Side-chain replacements in a minibinder for a THAP4-like beta-barrel

The target is a THAP4-like heme-binding beta-barrel domain-containing protein from unclassified Burkholderiales.

Target sequence: MHRSPASKLSALPFLLAWALPLPGHSAGPPDGAALMQAQRQAIAPLAFLDGTWRGPARLFLPGGQSLAMTQTERVGPFLDGTLRLIEGRGHAPDGTVKFNAFAVVSFDPEEKKYRFRSHAQGHQGDFAFELKPDGFVWRVPAGPATIRYTATVKDGVWDEVGERLVEGQAPQRIFEMRLERLGSTPWPVEGAVGPR

Starting binder sequence: MKESAKDFVKLLKKFMKWFLSDEDYEEFDEIVDEVEEEVDDDANAEDMLDALENDEDFRNFFKDKEDLAPMTIVMIGYMKILASLLDQ

Structure prediction before any mutation:
Amino acid sequence: MHRSPASKLSALPFLLAWALPLPGHSAGPPDGAALMQAQRQAIAPLAFLDGTWRGPARLFLPGGQSLAMTQTERVGPFLDGTLRLIEGRGHAPDGTVKFNAFAVVSFDPEEKKYRFRSHAQGHQGDFAFELKPDGFVWRVPAGPATIRYTATVKDGVWDEVGERLVEGQAPQRIFEMRLERLGSTPWPVEGAVGPR
Amino acid sequence: MKESAKDFVKLLKKFMKWFLSDEDYEEFDEIVDEVEEEVDDDANAEDMLDALENDEDFRNFFKDKEDLAPMTIVMIGYMKILASLLDQ
Repeated sequence: MHRSPASKLSALPFLLAWALPLPGHSAGPPDGAALMQAQRQAIAPLAFLDGTWRGPARLFLPGGQSLAMTQTERVGPFLDGTLRLIEGRGHAPDGTVKFNAFAVVSFDPEEKKYRFRSHAQGHQGDFAFELKPDGFVWRVPAGPATIRYTATVKDGVWDEVGERLVEGQAPQRIFEMRLERLGSTPWPVEGAVGPR
Repeated sequence: MKESAKDFVKLLKKFMKWFLSDEDYEEFDEIVDEVEEEVDDDANAEDMLDALENDEDFRNFFKDKEDLAPMTIVMIGYMKILASLLDQ
């Protein structure tokens, strides 16, 4: 027979999480190796994105028009697997690159959150990023709206839809792409410059 | 302006209205109209977009508004594709 003490311990952990600052965690942060290991573990599941990609994309306009383009992506690990790098290109019908974007997916071990740092067109931003089992979601603030990009990646196909979100309105599609994986990314850990 | 540039301006304004408040849209509309008055009669859509990107008021419109600055990373790219496709 287990006599349960009239313990408040099971309630205290929840109350401490809500009511009090976290005490006594100044014993030292994890060392850099432990931080990088946490980052590698969090970033490793993004390996489903690795490779070179190409396929049709569309921009949707008010009134039902859409504009077709070709999108290419290149994705691979970097910095000992603590980062994923994503380079996207939008191609005009004549094949010229009309925009080029570069993004880094990273993980903050203290906040336990992914970060999506993007650079394009002379601009840069940090955006919310959520990993899903076979995809991801990222969001761009856009005045009173939010643009939500939802990606599903499986069987060598990267489907992504961008939606305009306004409170009180149904989501409205503004972008889509469907890319096929062409092959691996020969990503340059092997290309690192040696000391000699 | 060529027809592709006129179509670009029309579609750009419609597209941006999706994202701008009424007040911000009025400002955007006025900036675009001012630049439109200054481009050559034979400007195509890419020439019009280049004129906008080189216009100080257009650049400041996105930069100076905290709720709009984040969208520039995707919107400028969409504008470039729109202009290119309209020019053929």

All structures and binding effects described here come from computation, not from measurement.

Q: What happens when the starting binder takes three replacements, tryptophan 18 to tyrosine, lysine 80 to arginine and leucine 85 to methionine?

A: Predicted affinity falls, so the starting design remains the incumbent, the best so far. In binder helix 1, Tyr18 keeps the hydrogen bonds to target Arg164 and Gln172, but its smaller ring no longer reaches Phe60, Leu61 or Ile174. In helix 5, Arg80 trades a hydrogen bond to target Gln121 for contact with Lys98, while Met85 keeps leucine's partners. Lost nonpolar contact may be the cost, though no replacement is isolated.

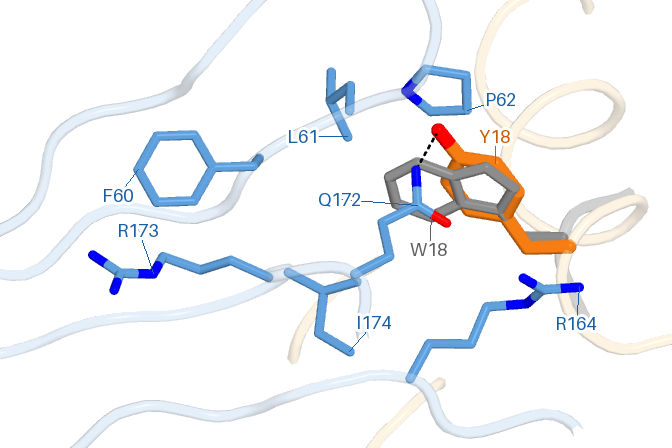
Tryptophan 18 to tyrosine, with the old side chain gray, the new one orange and target residues, including Pro62 and Arg164, blue. Only one of the repeated predictions is pictured each time, with dashes for its possible hydrogen bonds; the description keeps to bonds found in a majority of the models.

Q: How does the binder fare with phenylalanine 15 to leucine, tryptophan 18 to glutamate and proline 70 to valine?

A: It scores far below the incumbent. Leu15 only grazes the target's Leu61 and Pro62. Glu18 forms a salt bridge with target Arg164 but gives up most of tryptophan's contacts. Val70 reaches more of the target, yet binder Asp67 loses its backbone hydrogen bond to target Gly143. Stripping aromatic rings from a largely hydrophobic patch plausibly contributes.

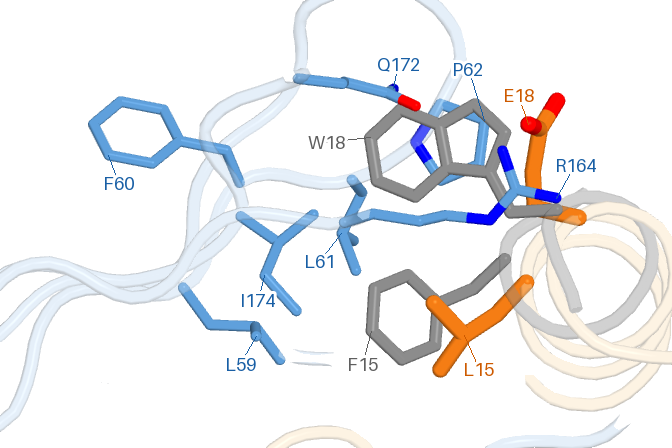
Tryptophan 18 to glutamate and phenylalanine 15 to leucine, near target Leu61, Pro62 and Arg164.

Q: What does leucine 85 to histidine do on its own?

A: Predicted affinity rises, and this design becomes the incumbent. Near the end of helix 5, leucine lies against target Leu67 and Pro93. Histidine keeps the Leu67 contact and adds a hydrogen bond to the backbone of target Ala68. Its ring offers both a flat face and polar nitrogens, which likely suits a strand with an accessible backbone.

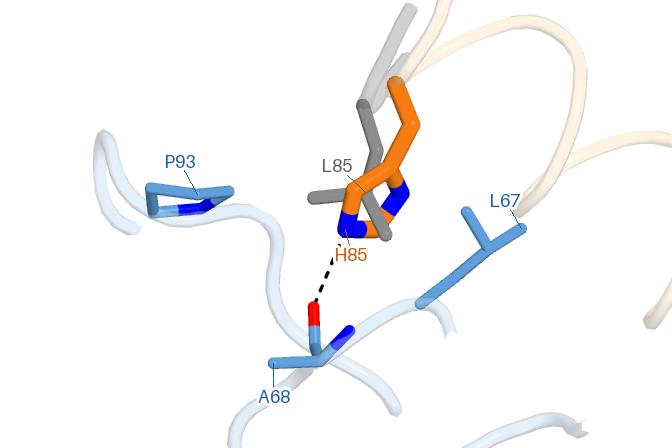
Leucine 85 to histidine, beside target Leu67, Ala68 and Pro93.

Q: With His85 in place, what follows from tyrosine 78 to histidine?

A: The replacement is predicted to be deleterious. Tyr78, in helix 5, touches target Leu59 and Phe175 and hydrogen-bonds to Tyr149. Histidine retains only Leu59, suggesting that the shorter side chain spans this site less well.

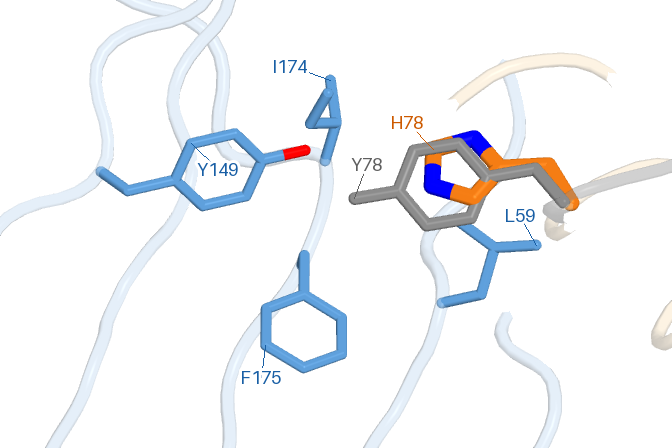
Tyrosine 78 to histidine, among target Leu59, Tyr149 and Phe175.

Q: What is the effect of phenylalanine 19 to leucine, in helix 1?

A: Predicted affinity is much lower. Phenylalanine rests against target Ala142, Ile147 and Arg164, whereas leucine loses Ile147 and only brushes its surroundings. Binder Trp18 also loses target Leu61. Hydrophobicity alone seems insufficient here without the ring's reach and shape.

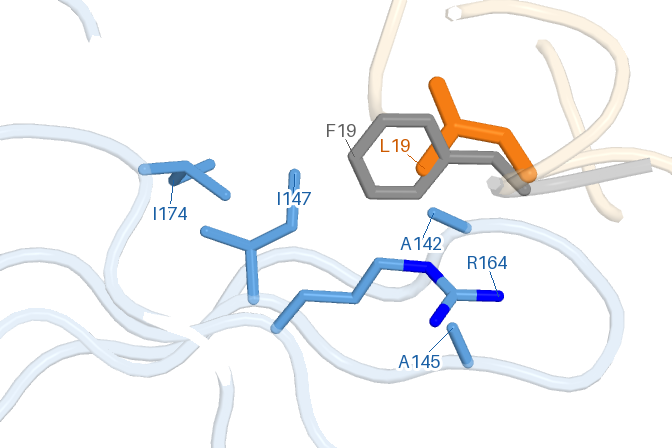
Phenylalanine 19 to leucine, near target Ala142, Ile147 and Arg164.

Q: What about lysine 14 to histidine, leucine 20 to valine and glutamate 46 to serine together?

A: This combination is predicted to diminish binding. Binder position 14 still meets target Pro62, and loop position 20 still skims Pro144. The clearest change is in helix 3, where Ser46 cannot make glutamate's salt bridge to target Lys98. That lost charge pair is a reasonable suspect, but the trial does not separate the replacements.

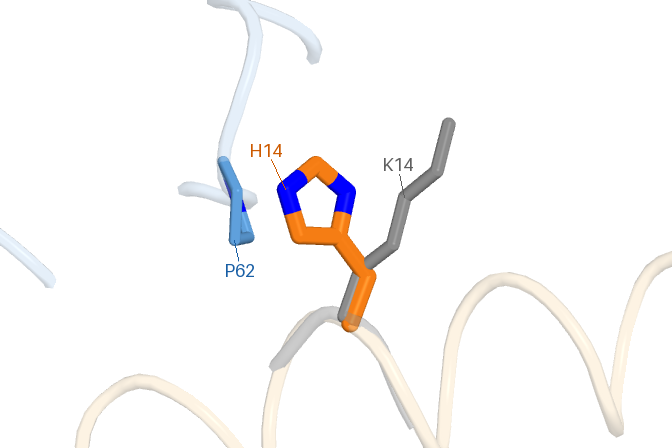
Lysine 14 to histidine, next to target Pro62.

Q: How does leucine 11 to phenylalanine compare with the incumbent?

A: It is predicted to be neutral and is not kept. Leucine, in helix 1, hardly reaches target Leu61, while the larger ring settles against both Leu61 and Gln65. Extra contact at this apparently peripheral position seems to count for little.

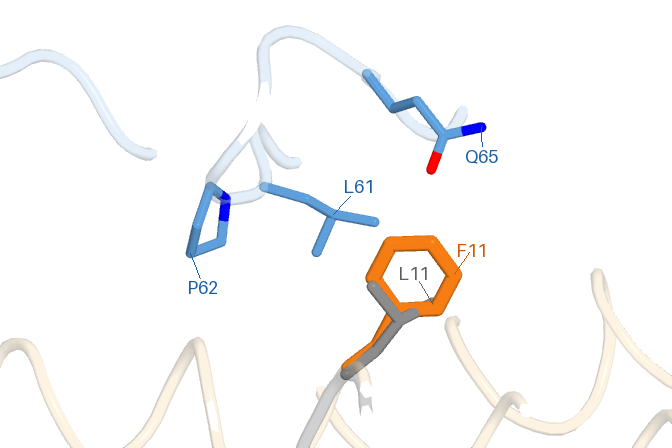
Leucine 11 to phenylalanine, with target Leu61, Pro62 and Gln65.

Q: What comes of combining tyrosine 78 to histidine, lysine 80 to arginine and isoleucine 81 to methionine?

A: Predicted affinity is about unchanged, and the incumbent stays. His78 again loses target Tyr149 and Phe175, and Arg80 shifts from target Gln121 to Lys98. The flexible Met81 keeps target Met69 and leaves Leu67 for Gly90, His91, Ala92 and Lys98. Since His78 alone lowers predicted affinity, one or both of its companions probably compensate.

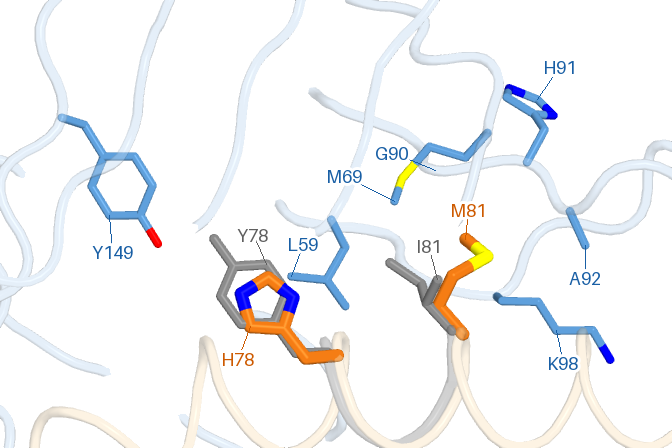
Isoleucine 81 to methionine and tyrosine 78 to histidine, near target Leu59, Met69, Lys98 and Tyr149.

Q: How does the design respond to phenylalanine 19 to tyrosine?

A: Predicted affinity falls sharply. The ring still meets target Ala142, Ile147 and Arg164, so its own contacts do not explain the drop. The added hydroxyl may be costly to bury, or may nudge the binder out of position: elsewhere, binder Tyr78 loses its hydrogen bond to target Tyr149.

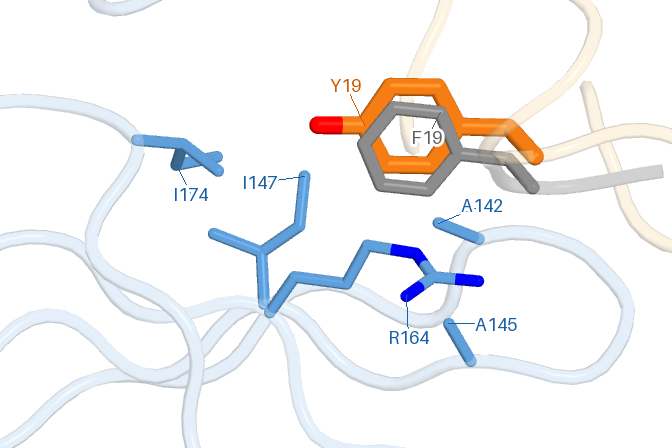
Phenylalanine 19 to tyrosine, among target Ala142, Ile147 and Arg164.

Q: What results from phenylalanine 15 to tyrosine, isoleucine 73 to valine and lysine 80 to arginine?

A: The set is predicted to boost binding, and all three join His85 in the new incumbent. Tyr15 keeps target Leu61 and Pro62 but releases Leu59. The smaller Val73, in helix 5, holds target Ser118, His123, Gln124 and Phe127 while shedding His119 and Ala120. Arg80 again moves to target Lys98. Target His123 gains a hydrogen bond from binder Thr72 and a contact with binder Ile76, so the helix may seat better, though no single replacement can take the credit.

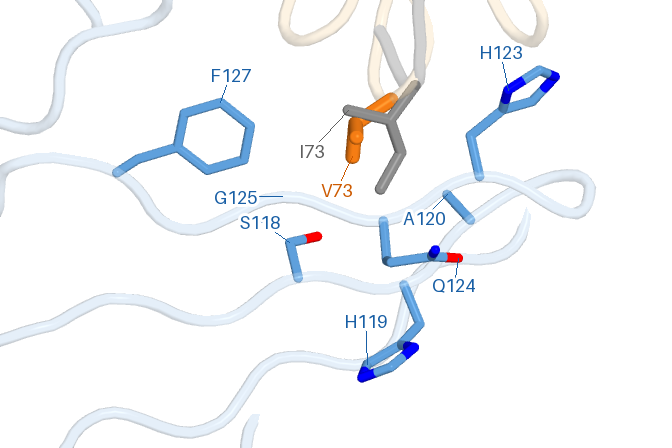
Isoleucine 73 to valine, beside target Ser118, His123, Gln124 and Phe127.

Q: On this new incumbent, what does leucine 11 to isoleucine do?

A: It leaves predicted affinity about level and is not carried forward. Leucine now has no lasting contact with the target, and isoleucine restores one with Leu61. As with phenylalanine here, touching that residue brings no evident advantage.

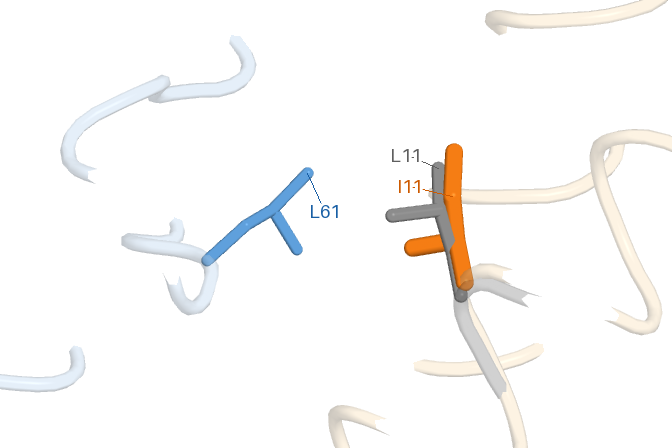
Leucine 11 to isoleucine, next to target Leu61.

Q: What happens with serine 21 to glutamate, aspartate 41 to glutamate and methionine 71 to leucine?

A: Together they are predicted to be neutral, so the incumbent stands. In the binder's loops, the longer Glu21 makes fuller contact with target Pro144, and position 41 stays clear of the interface. Leu71 lies against target Ala142 as methionine does, suggesting that either nonpolar side chain serves.

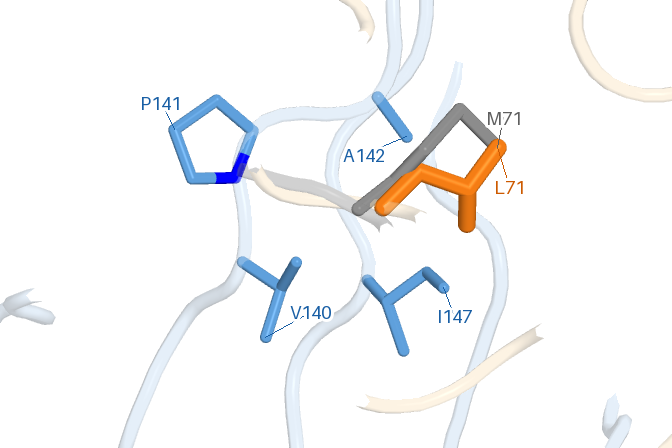
Methionine 71 to leucine, near target Pro141 and Ala142.

Q: And if methionine 71 to leucine comes with methionine 75 to leucine and tyrosine 78 to histidine?

A: The design scores about level with the incumbent and is set aside. Leu71 keeps target Ala142, while Leu75 loses a faint contact with Ile147. His78 lacks the hydrogen bond to target Tyr149 but this time retains Phe175 as well as Leu59, which may soften its cost.

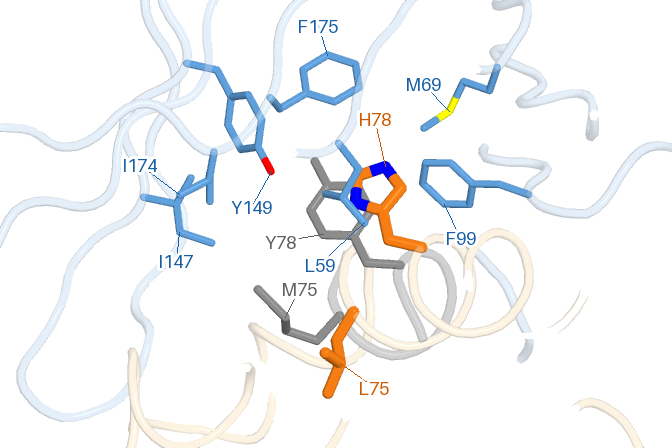
Tyrosine 78 to histidine and methionine 75 to leucine, among target Leu59, Ile147, Tyr149 and Phe175.

Q: How do phenylalanine 19 to tyrosine, valine 74 to leucine and leucine 82 to phenylalanine fare?

A: They are predicted to be strongly deleterious. The larger helix 5 residues add contacts, Leu74 with target Trp138 and Val140 and Phe82 with Leu61, but binder Thr72 loses its hydrogen bond to target His123. Tyr19 exchanges target Ile174 for Ala142. Its earlier result makes Tyr19 the likeliest cause, although crowding by the other two cannot be excluded.

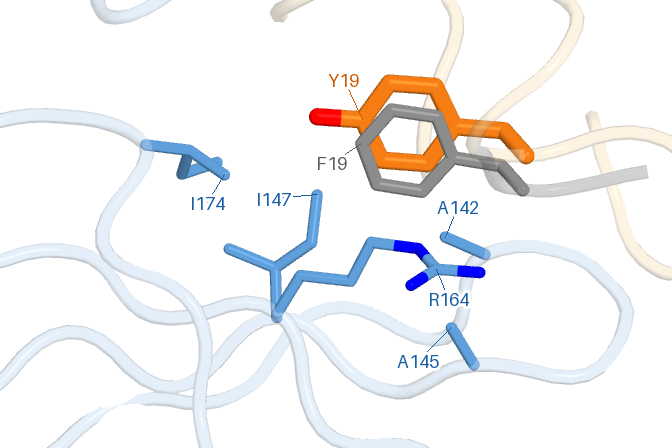
Phenylalanine 19 to tyrosine, with target Ala142, Ile147, Arg164 and Ile174.

Q: What is the outcome of tyrosine 78 to leucine?

A: Predicted affinity is lower. Leucine keeps target Leu59 but loses both Phe175 and the hydrogen bond to Tyr149. The lone histidine replacement loses the same partners, so tyrosine's combination of length, ring and hydroxyl appears to be what this site prefers.

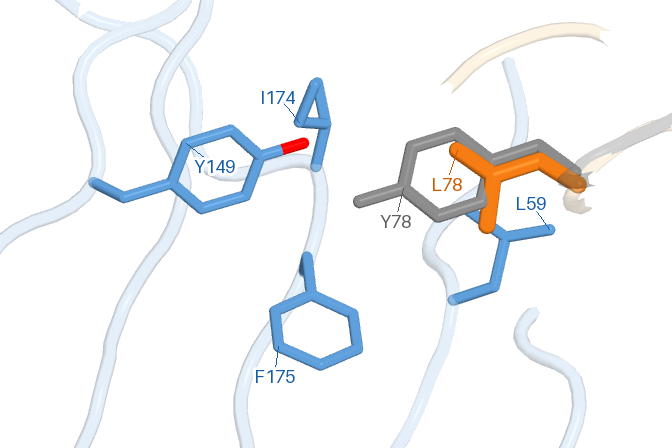
Tyrosine 78 to leucine, beside target Leu59, Tyr149 and Phe175.

Q: What follows from tyrosine 15 to valine, tryptophan 18 to methionine and isoleucine 81 to leucine?

A: Predicted affinity holds about steady, and the incumbent is retained. Val15 and Met18 both lose target Leu61, and Met18 also loses Gln172 and Ile174, while keeping Pro62 and its backbone hydrogen bond to Arg164. Leu81 adds target Leu59 and Lys98, perhaps offsetting those losses. Aromatic rings at binder positions 15 and 18 therefore seem dispensable in this combination.

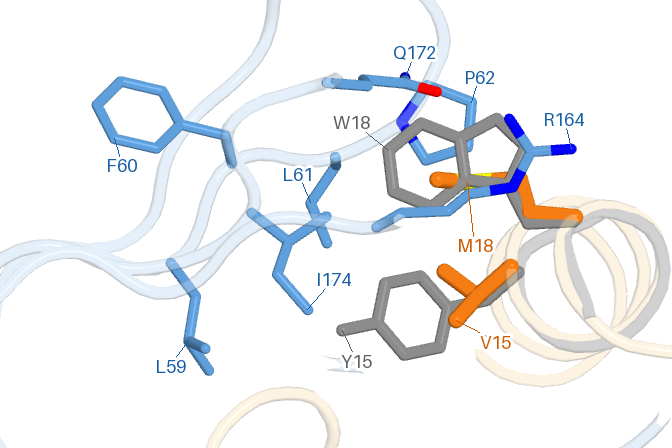
Tryptophan 18 to methionine and tyrosine 15 to valine, near target Leu61, Pro62 and Arg164.

The best design overall carries phenylalanine 15 to tyrosine, isoleucine 73 to valine, lysine 80 to arginine and leucine 85 to histidine. Its predicted affinity is higher than the starting binder's, and its interface is modelled with confidence.

Final binder sequence: MKESAKDFVKLLKKYMKWFLSDEDYEEFDEIVDEVEEEVDDDANAEDMLDALENDEDFRNFFKDKEDLAPMTVVMIGYMRILASHLDQ

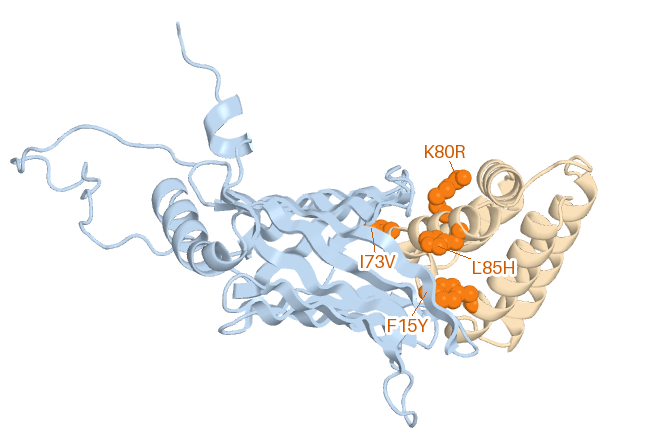
The final complex, with the target pale blue, the binder pale orange and the side chains that differ from the start as orange spheres.

Against this target, the predictions favor an interface carried by binder helices 1 and 5. The clearest preferences, each tested alone, are phenylalanine at 19 against target Ile147 and Arg164, tyrosine at 78 reaching target Tyr149 and Phe175, and histidine at 85 hydrogen-bonding to the backbone of target Ala68. Grouped trials give softer support to a large, mostly nonpolar side chain at 18, to glutamate at 46 opposite target Lys98, and to Tyr15, Val73 and Arg80 as a set. Binder positions 11, 71 and 81 appear to tolerate other hydrophobic residues.

The predictions argue most strongly against leucine or tyrosine at 19, and against the combination of Leu15, Glu18 and Val70. They also disfavor shortening Tyr78 on its own. Adding bulk merely to touch more of the target brings no reliable predicted gain.